# Designing a minibinder against a bacterial exonuclease domain protein

Our target was an exonuclease domain-containing protein from bacteria, and the sequence we worked with may represent just one domain of it. The site was a largely nonpolar surface, assembled from helices, strands and loops, with a few polar and charged groups along it.

Here is the target sequence: MPIIIVWDTEYTTWDGAMARGWSGEGEYRELVQLAAQKLDLSSGEILDVMDIFVRPVRNPELSDCFKDLTAITQEQVDKQGLSFAEAYQQFKEFAGDTPCFSYGMDCVILQEGCVLNDMVYDLRCPFLDATVFIKNAGIDVRQYTSGTVSKAFDIDLPGHVHNAMHDVDSLTQALCALHKKLPVKVA

And here is the starting design, a minibinder of 66 residues: MDDDDDEDEKEKQKKLLKKKLLKKAEKEYDELQKNAGKKPTKKQVKMIKEIFDLLFEATWVLETSQ

Computed backbone of the complex, before any changes:
Amino acid sequence: MPIIIVWDTEYTTWDGAMARGWSGEGEYRELVQLAAQKLDLSSGEILDVMDIFVRPVRNPELSDCFKDLTAITQEQVDKQGLSFAEAYQQFKEFAGDTPCFSYGMDCVILQEGCVLNDMVYDLRCPFLDATVFIKNAGIDVRQYTSGTVSKAFDIDLPGHVHNAMHDVDSLTQALCALHKKLPVKVA
Amino acid sequence: MDDDDDEDEKEKQKKLLKKKLLKKAEKEYDELQKNAGKKPTKKQVKMIKEIFDLLFEATWVLETSQ
Repeated sequence: MPIIIVWDTEYTTWDGAMARGWSGEGEYRELVQLAAQKLDLSSGEILDVMDIFVRPVRNPELSDCFKDLTAITQEQVDKQGLSFAEAYQQFKEFAGDTPCFSYGMDCVILQEGCVLNDMVYDLRCPFLDATVFIKNAGIDVRQYTSGTVSKAFDIDLPGHVHNAMHDVDSLTQALCALHKKLPVKVA
Repeated sequence: MDDDDDEDEKEKQKKLLKKKLLKKAEKEYDELQKNAGKKPTKKQVKMIKEIFDLLFEATWVLETSQ
């Protein structure tokens, strides 16, 4: 079975932070939501899911920019959020050695989180940027985000863009559609 | 030698094969990253297929090992 993980993160941000490269005083990209689907890429069957909130430590109060973008509330994070260490361990157990695909390299968010929390980054699964595959199939990935890329394959999904699980669904559908277009392996 | 030692050796060989397959997939992925073409070529599509085939073979080794 061609088992992969598709995953996505939401992390703290502010107006203009991306353009500044998070260089403003006290600006860190801290994990707030991690969503993942483990699936059989051939059938599209979802085998397991992970959808968790995480409490940031450097900026525990979420900005209005982040809340407007993601629709995540302070109450959700305060009541349901795990520590980064707990979230990291849960993802490590969920992923094992399974190849992990994200739109861009979301593993950088985990690496930065390990630095902020004095942890050693030791994930062993392969991390693959799905945009590498999608763009080499002839799609202009600059026109899409993880939450909208399913539209490049004529698949519309209900739900909130910039919710990590919605965005995982969008990328999952895109990768399944891409895989269906590839030639069948000759024995 | 007993049967437990033989099964331990078989398990080590399966893990080594998986590592080798994943390393090869990562090497081909790195090569695919270097190719920034305007339109996909037959070579790029073949590389995408080869990378997926290697990833699937690596996961299959884990599942089908007795």

The binder had two helices joined by a loop. Its first helix ran past the target's D97, P126, L128 and V132, while its second faced the target's L41, P99, F101, H179 and L182. The target's F133 met side chains from both.

All the structures and effects that follow came from computation, and none from experiment. A script chose the substitutions, and each variant was made from the best design so far and compared with it.

## 1. K18V

We began with K18V, which was predicted to leave binding about the same. In the binder's first helix, K18 had rested against the target's D97 and formed a salt bridge with it. Valine, short and uncharged, kept no lasting contact with the target.

Why would losing a salt bridge matter so little? Possibly because water solvates exposed charges well, so pairing them brings little net gain. The starting design remained the best design so far.

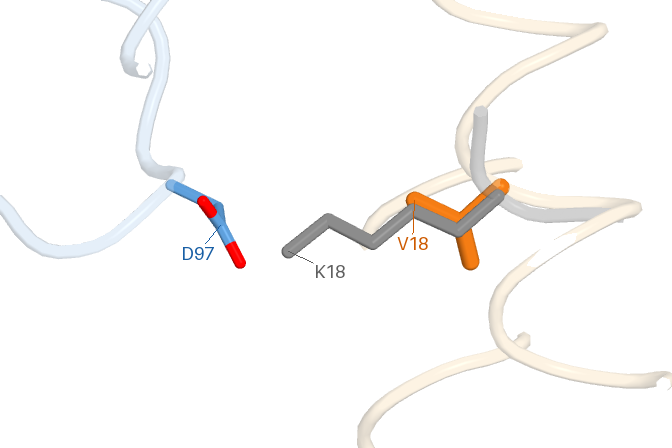
K18V is shown beside the target's D97, with the old side chain in gray, the new one in orange and target residues in blue, as in all the close-ups. Dashes in these pictures mark polar contacts in a single prediction; the text goes by what most predictions agree on, which may be fewer bonds.

## 2. F52I

F52I was predicted to weaken binding. In the binder's second helix, F52 had sat among the target's L41, F101, F133, H179 and L182, a cluster of aliphatic and aromatic side chains. With isoleucine there, the complex could not be modelled with confidence, so we had no reliable new contacts to inspect.

Isoleucine is hydrophobic too, but it is smaller and branches close to the backbone. It probably could not fill the space as a flat ring did. F52 stayed.

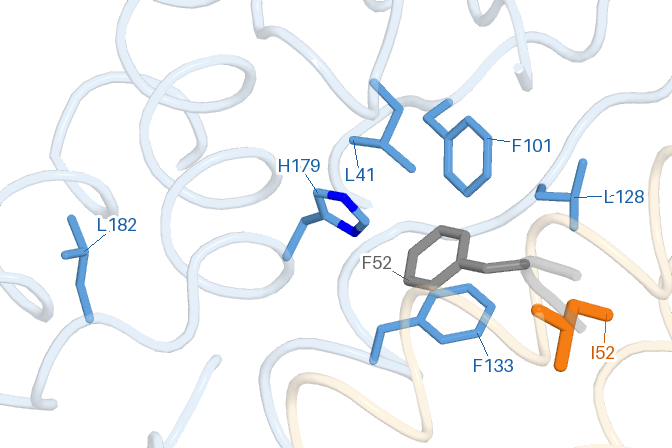
F52I is shown among the target's L41, F101, L128, F133, H179 and L182.

## 3. E26M

Next came E26M, and it was predicted to strengthen binding greatly. The glutamate, in the binder's first helix, had only grazed the target's P126. Methionine lay against both P126 and L128.

Proline and leucine side chains offer a carboxylate neither an opposite charge nor a hydrogen bond. Methionine is flexible and nonpolar, so it plausibly covered this patch without the cost of pulling a charge away from water. We carried M26 forward, and this variant became the best design so far.

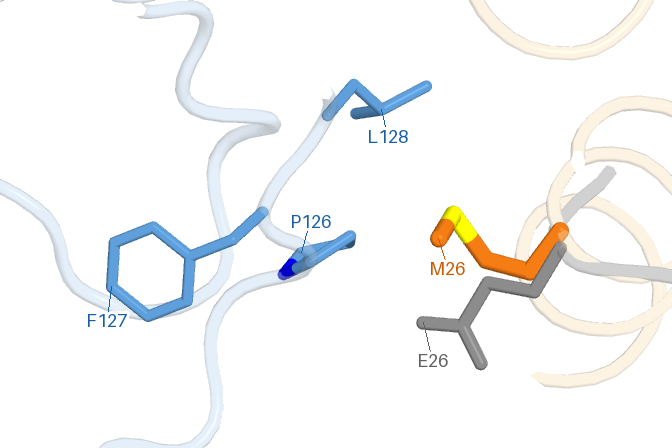
E26M is shown next to the target's P126, F127 and L128.

## 4. F56A

The prediction for F56A was that it would be helpful. In the best design so far, F56 on the binder's second helix touched only the target's P2. Alanine kept that contact and also met the target's M1, although the binder's T59 lost a hydrogen bond to the backbone of M1.

Removing a large ring may have let the helix settle more comfortably against the start of the target chain. Alanine also favors helix formation. The contacts did not establish either explanation, but A56 joined M26 in the best design so far.

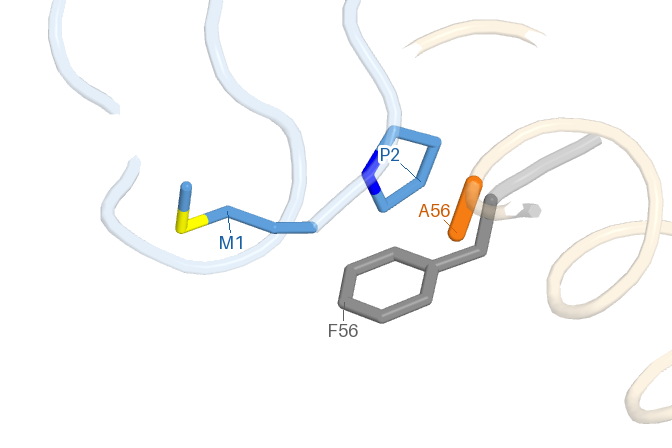
F56A is shown with the target's M1 and P2.

## 5. L55Y

With L55Y, binding was predicted to weaken sharply. L55, in the binder's second helix, had nestled against the target's P99 and F101. The tyrosine variant gave no dependable arrangement of the two proteins.

Tyrosine is longer and more rigid than leucine, and it ends in a polar hydroxyl. A reasonable inference was that this nonpolar spot lacked room for the ring, or a partner for the hydroxyl. We kept leucine.

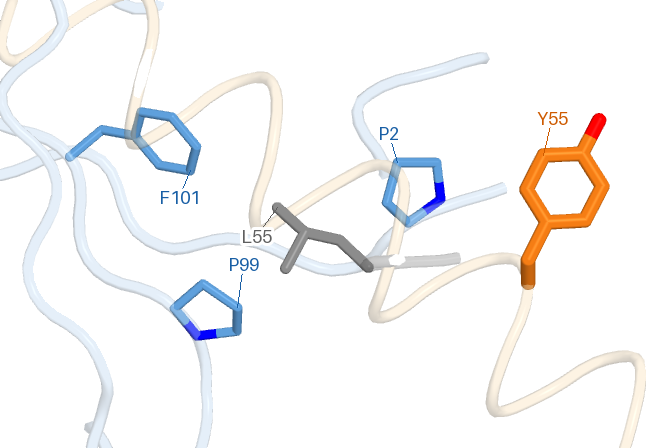
L55Y, laid onto the earlier design's pose, is shown near the target's P2, P99 and F101.

## 6. A36T

A36T was predicted to be very harmful. A36 lay in the loop between the binder's helices and only brushed the target's K135. Once it became threonine, the binder's placement on the target was uncertain.

So slight a contact did not explain so large an effect. Threonine's branched side chain may have crowded its surroundings or altered the turn that positioned the helices. Alanine was retained.

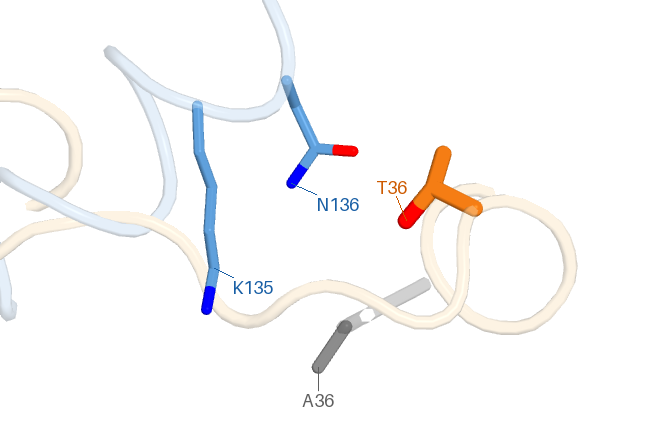
A36T, laid onto the earlier design's pose, is shown near the target's K135 and N136.

## 7. K19R

K19R made no appreciable difference to predicted binding. At this position in the binder's first helix, neither lysine nor arginine made a persistent contact with the target. The substitution preserved a long, positively charged side chain away from the interface, which probably explained the result. The best design so far was unchanged.

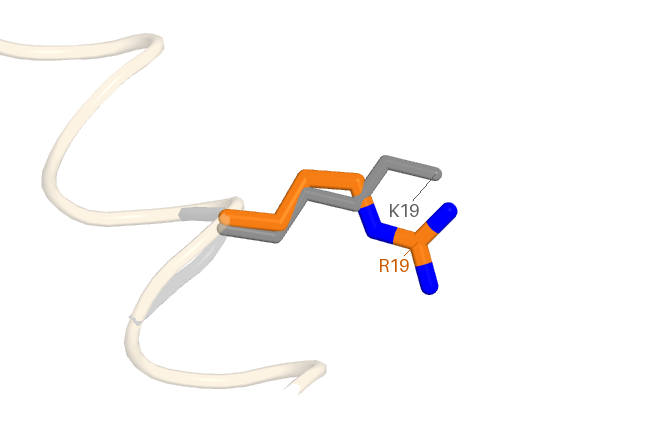
K19R is shown with no target residue near enough to be drawn.

## 8. L55I

L55I was predicted to be harmless, with no clear benefit. Like leucine, isoleucine in the binder's second helix contacted the target's P99 and F101, and it reached P2 as well. Elsewhere, the binder's L22 picked up a contact with the target's P99.

Those additions did not amount to a better design. Taken with L55Y, the result suggested that this spot accepted a medium-sized aliphatic side chain of either shape, but not a bulky ring with a polar tip. L55 stayed in place.

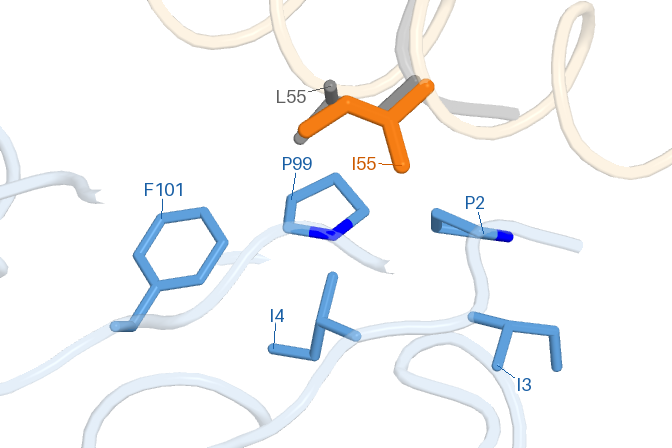
L55I is shown with the target's P2, I3, I4, P99 and F101.

## 9. F52Y

For F52Y, the prediction was a large weakening of binding. Tyrosine, in the binder's second helix, still met the target's L41, F133, H179 and L182, but it lost phenylalanine's contact with F101. The binder's I48 also lost touch with the target's A137.

The only chemical addition was a hydroxyl. In a close-fitting, mostly nonpolar pocket, that group may have displaced the ring or been buried without a good hydrogen bond. An aromatic ring alone was evidently not enough, and we kept F52.

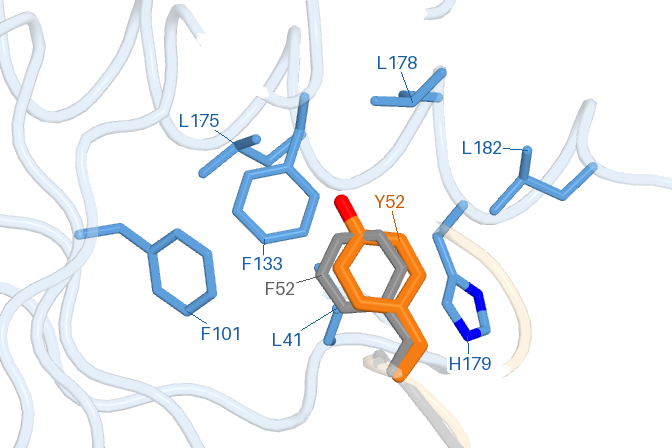
F52Y is shown among the target's L41, F101, F133, L175, L178, H179 and L182.

## 10. L21I

Predicted binding was essentially unchanged by L21I. L21 belonged to the binder's first helix and had no regular contact with the target, and the same was true of isoleucine. Exchanging these similar side chains presumably left the binding surface as it was. The substitution was not carried forward.

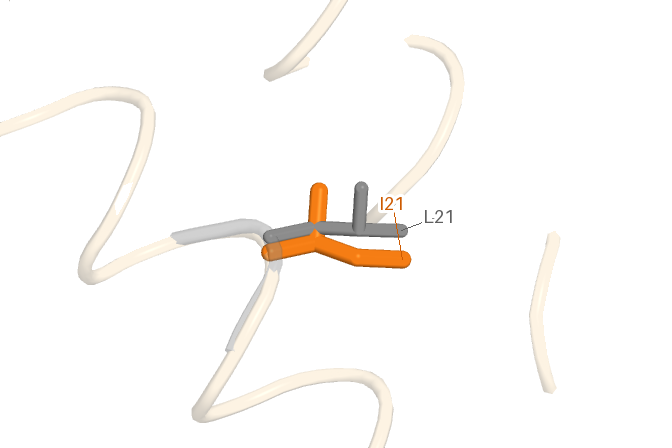
L21I is shown without target residues, since none lay close enough to draw.

## 11. I48L

I48L was predicted to be harmful. In the binder's second helix, I48 had fitted against the target's F133, N136, A137 and L182, and leucine touched all the same residues. The difference appeared on the other helix, where the binder's L32 lost its contact with the target's F133.

Moving the branch point of the side chain may have disturbed how the two helices came together around F133. Notice that exchanging leucine and isoleucine had been tolerated at binder positions 21 and 55, so whether a substitution was conservative depended on its surroundings. I48 remained.

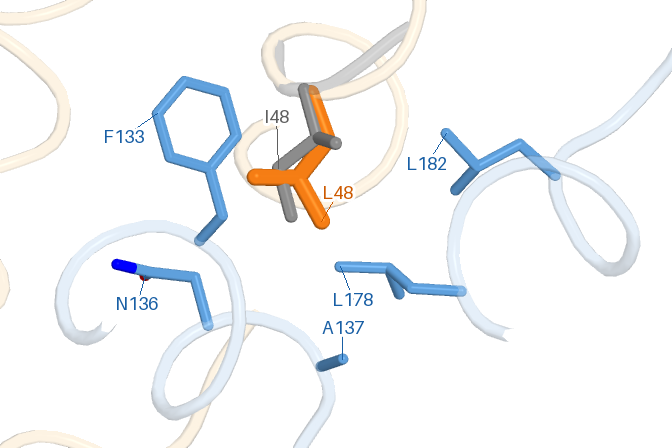
I48L is shown against the target's F133, N136, A137, L178 and L182.

## 12. K42Q

We then had K42Q, which was predicted to be neutral for binding. Neither the lysine nor the glutamine, near the beginning of the binder's second helix, engaged the target consistently. The positive charge apparently had no important partner there, and another polar side chain served equally well. The best design so far kept K42.

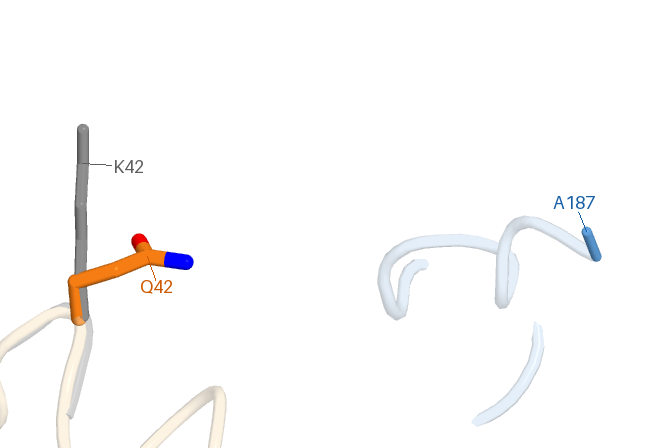
K42Q is shown with the target's A187.

## 13. F52L

F52L was predicted to weaken binding severely. Leucine, in the binder's second helix, held on to the target's L41 and H179 but no longer reached F101, F133 or L182. The binder's V45 also came away from the target's P183.

We could now compare isoleucine, tyrosine and leucine at this position, and all had fared worse than phenylalanine. The pocket seemed to need a flat, nonpolar ring of just that size, with the aliphatic side chains filling it poorly and tyrosine adding an unwelcome hydroxyl. F52 was kept again.

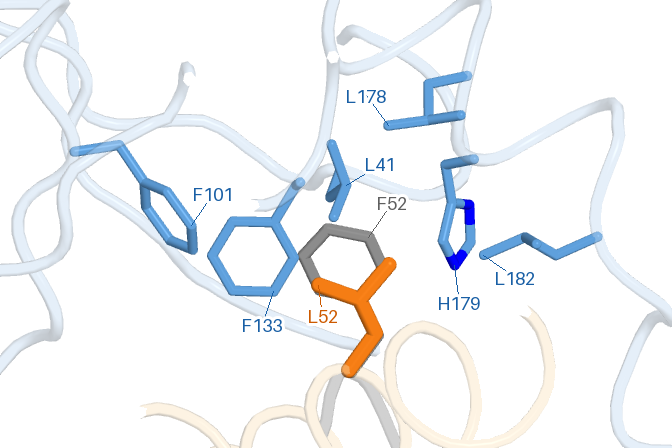
F52L is shown among the target's L41, F101, F133, L178, H179 and L182.

## 14. L22R

A strongly harmful effect was predicted for L22R. L22, one turn from M26 in the binder's first helix, had leaned on the target's P126. With arginine, no trustworthy model of the complex emerged.

The substitution probably put a long, charged side chain where nonpolar packing was needed. That reading agreed with E26M, where replacing a charge beside the same target proline had been predicted to help. Leucine stayed.

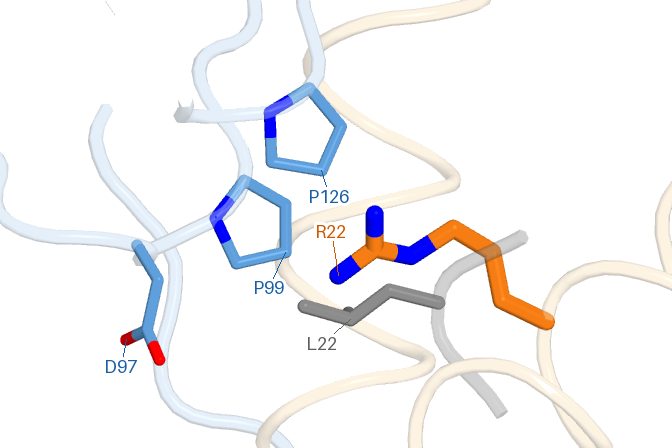
L22R, laid onto the earlier design's pose, is shown near the target's D97, P99 and P126.

## 15. W60V

W60V was predicted to have little effect on binding. W60, toward the end of the binder's second helix, had touched the target's M1, whereas valine made no sustained contact. The very end of a chain is often mobile and exposed, so the tryptophan may have gained little from lying against it. The best design so far stood.

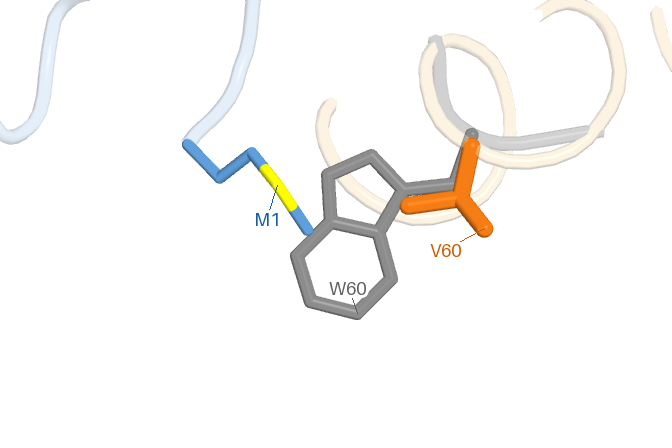
W60V is shown beside the target's M1.

## The final design

The best design overall was E26M+F56A. It was predicted to bind much more strongly than the starting design, and its interface was modelled with confidence. Whether it really binds remains unknown.

Here is its sequence: MDDDDDEDEKEKQKKLLKKKLLKKAMKEYDELQKNAGKKPTKKQVKMIKEIFDLLAEATWVLETSQ

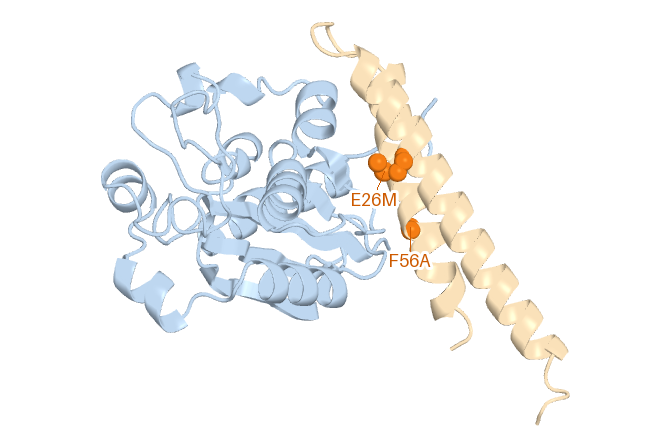
The whole final complex is shown with the target in pale blue, the binder in pale orange and the side chains that differ from the start as orange spheres.

## What this target wants from a binder

The predictions favored a closely fitted, nonpolar face across both binder helices. On the second helix, that meant phenylalanine at position 52, in the pocket formed by the target's L41, F101, F133, H179 and L182, and isoleucine at 48, beside the target's F133 and A137. Position 55 took leucine or isoleucine against the target's P99 and F101, and position 56 did better with a small alanine next to the target's M1 and P2.

On the first helix, the predictions favored leucine at 22 and methionine at 26, covering the target's P126 and L128. The binder's Y29 and L32 also lay against the target's V132 and F133, with Y29 hydrogen-bonding to the backbone of the target's D129, but neither was varied, so their preferences were untested. Binder positions 18, 19, 21, 42 and 60 each tolerated the one substitution tried.

What the predictions argued against was a charge beside the target's P126, tyrosine at binder position 52 or 55, an aliphatic replacement for F52, leucine at 48 and threonine at loop position 36. Across this site, they favored side chains that matched the shape of the available space over ones that were merely larger or hydrophobic.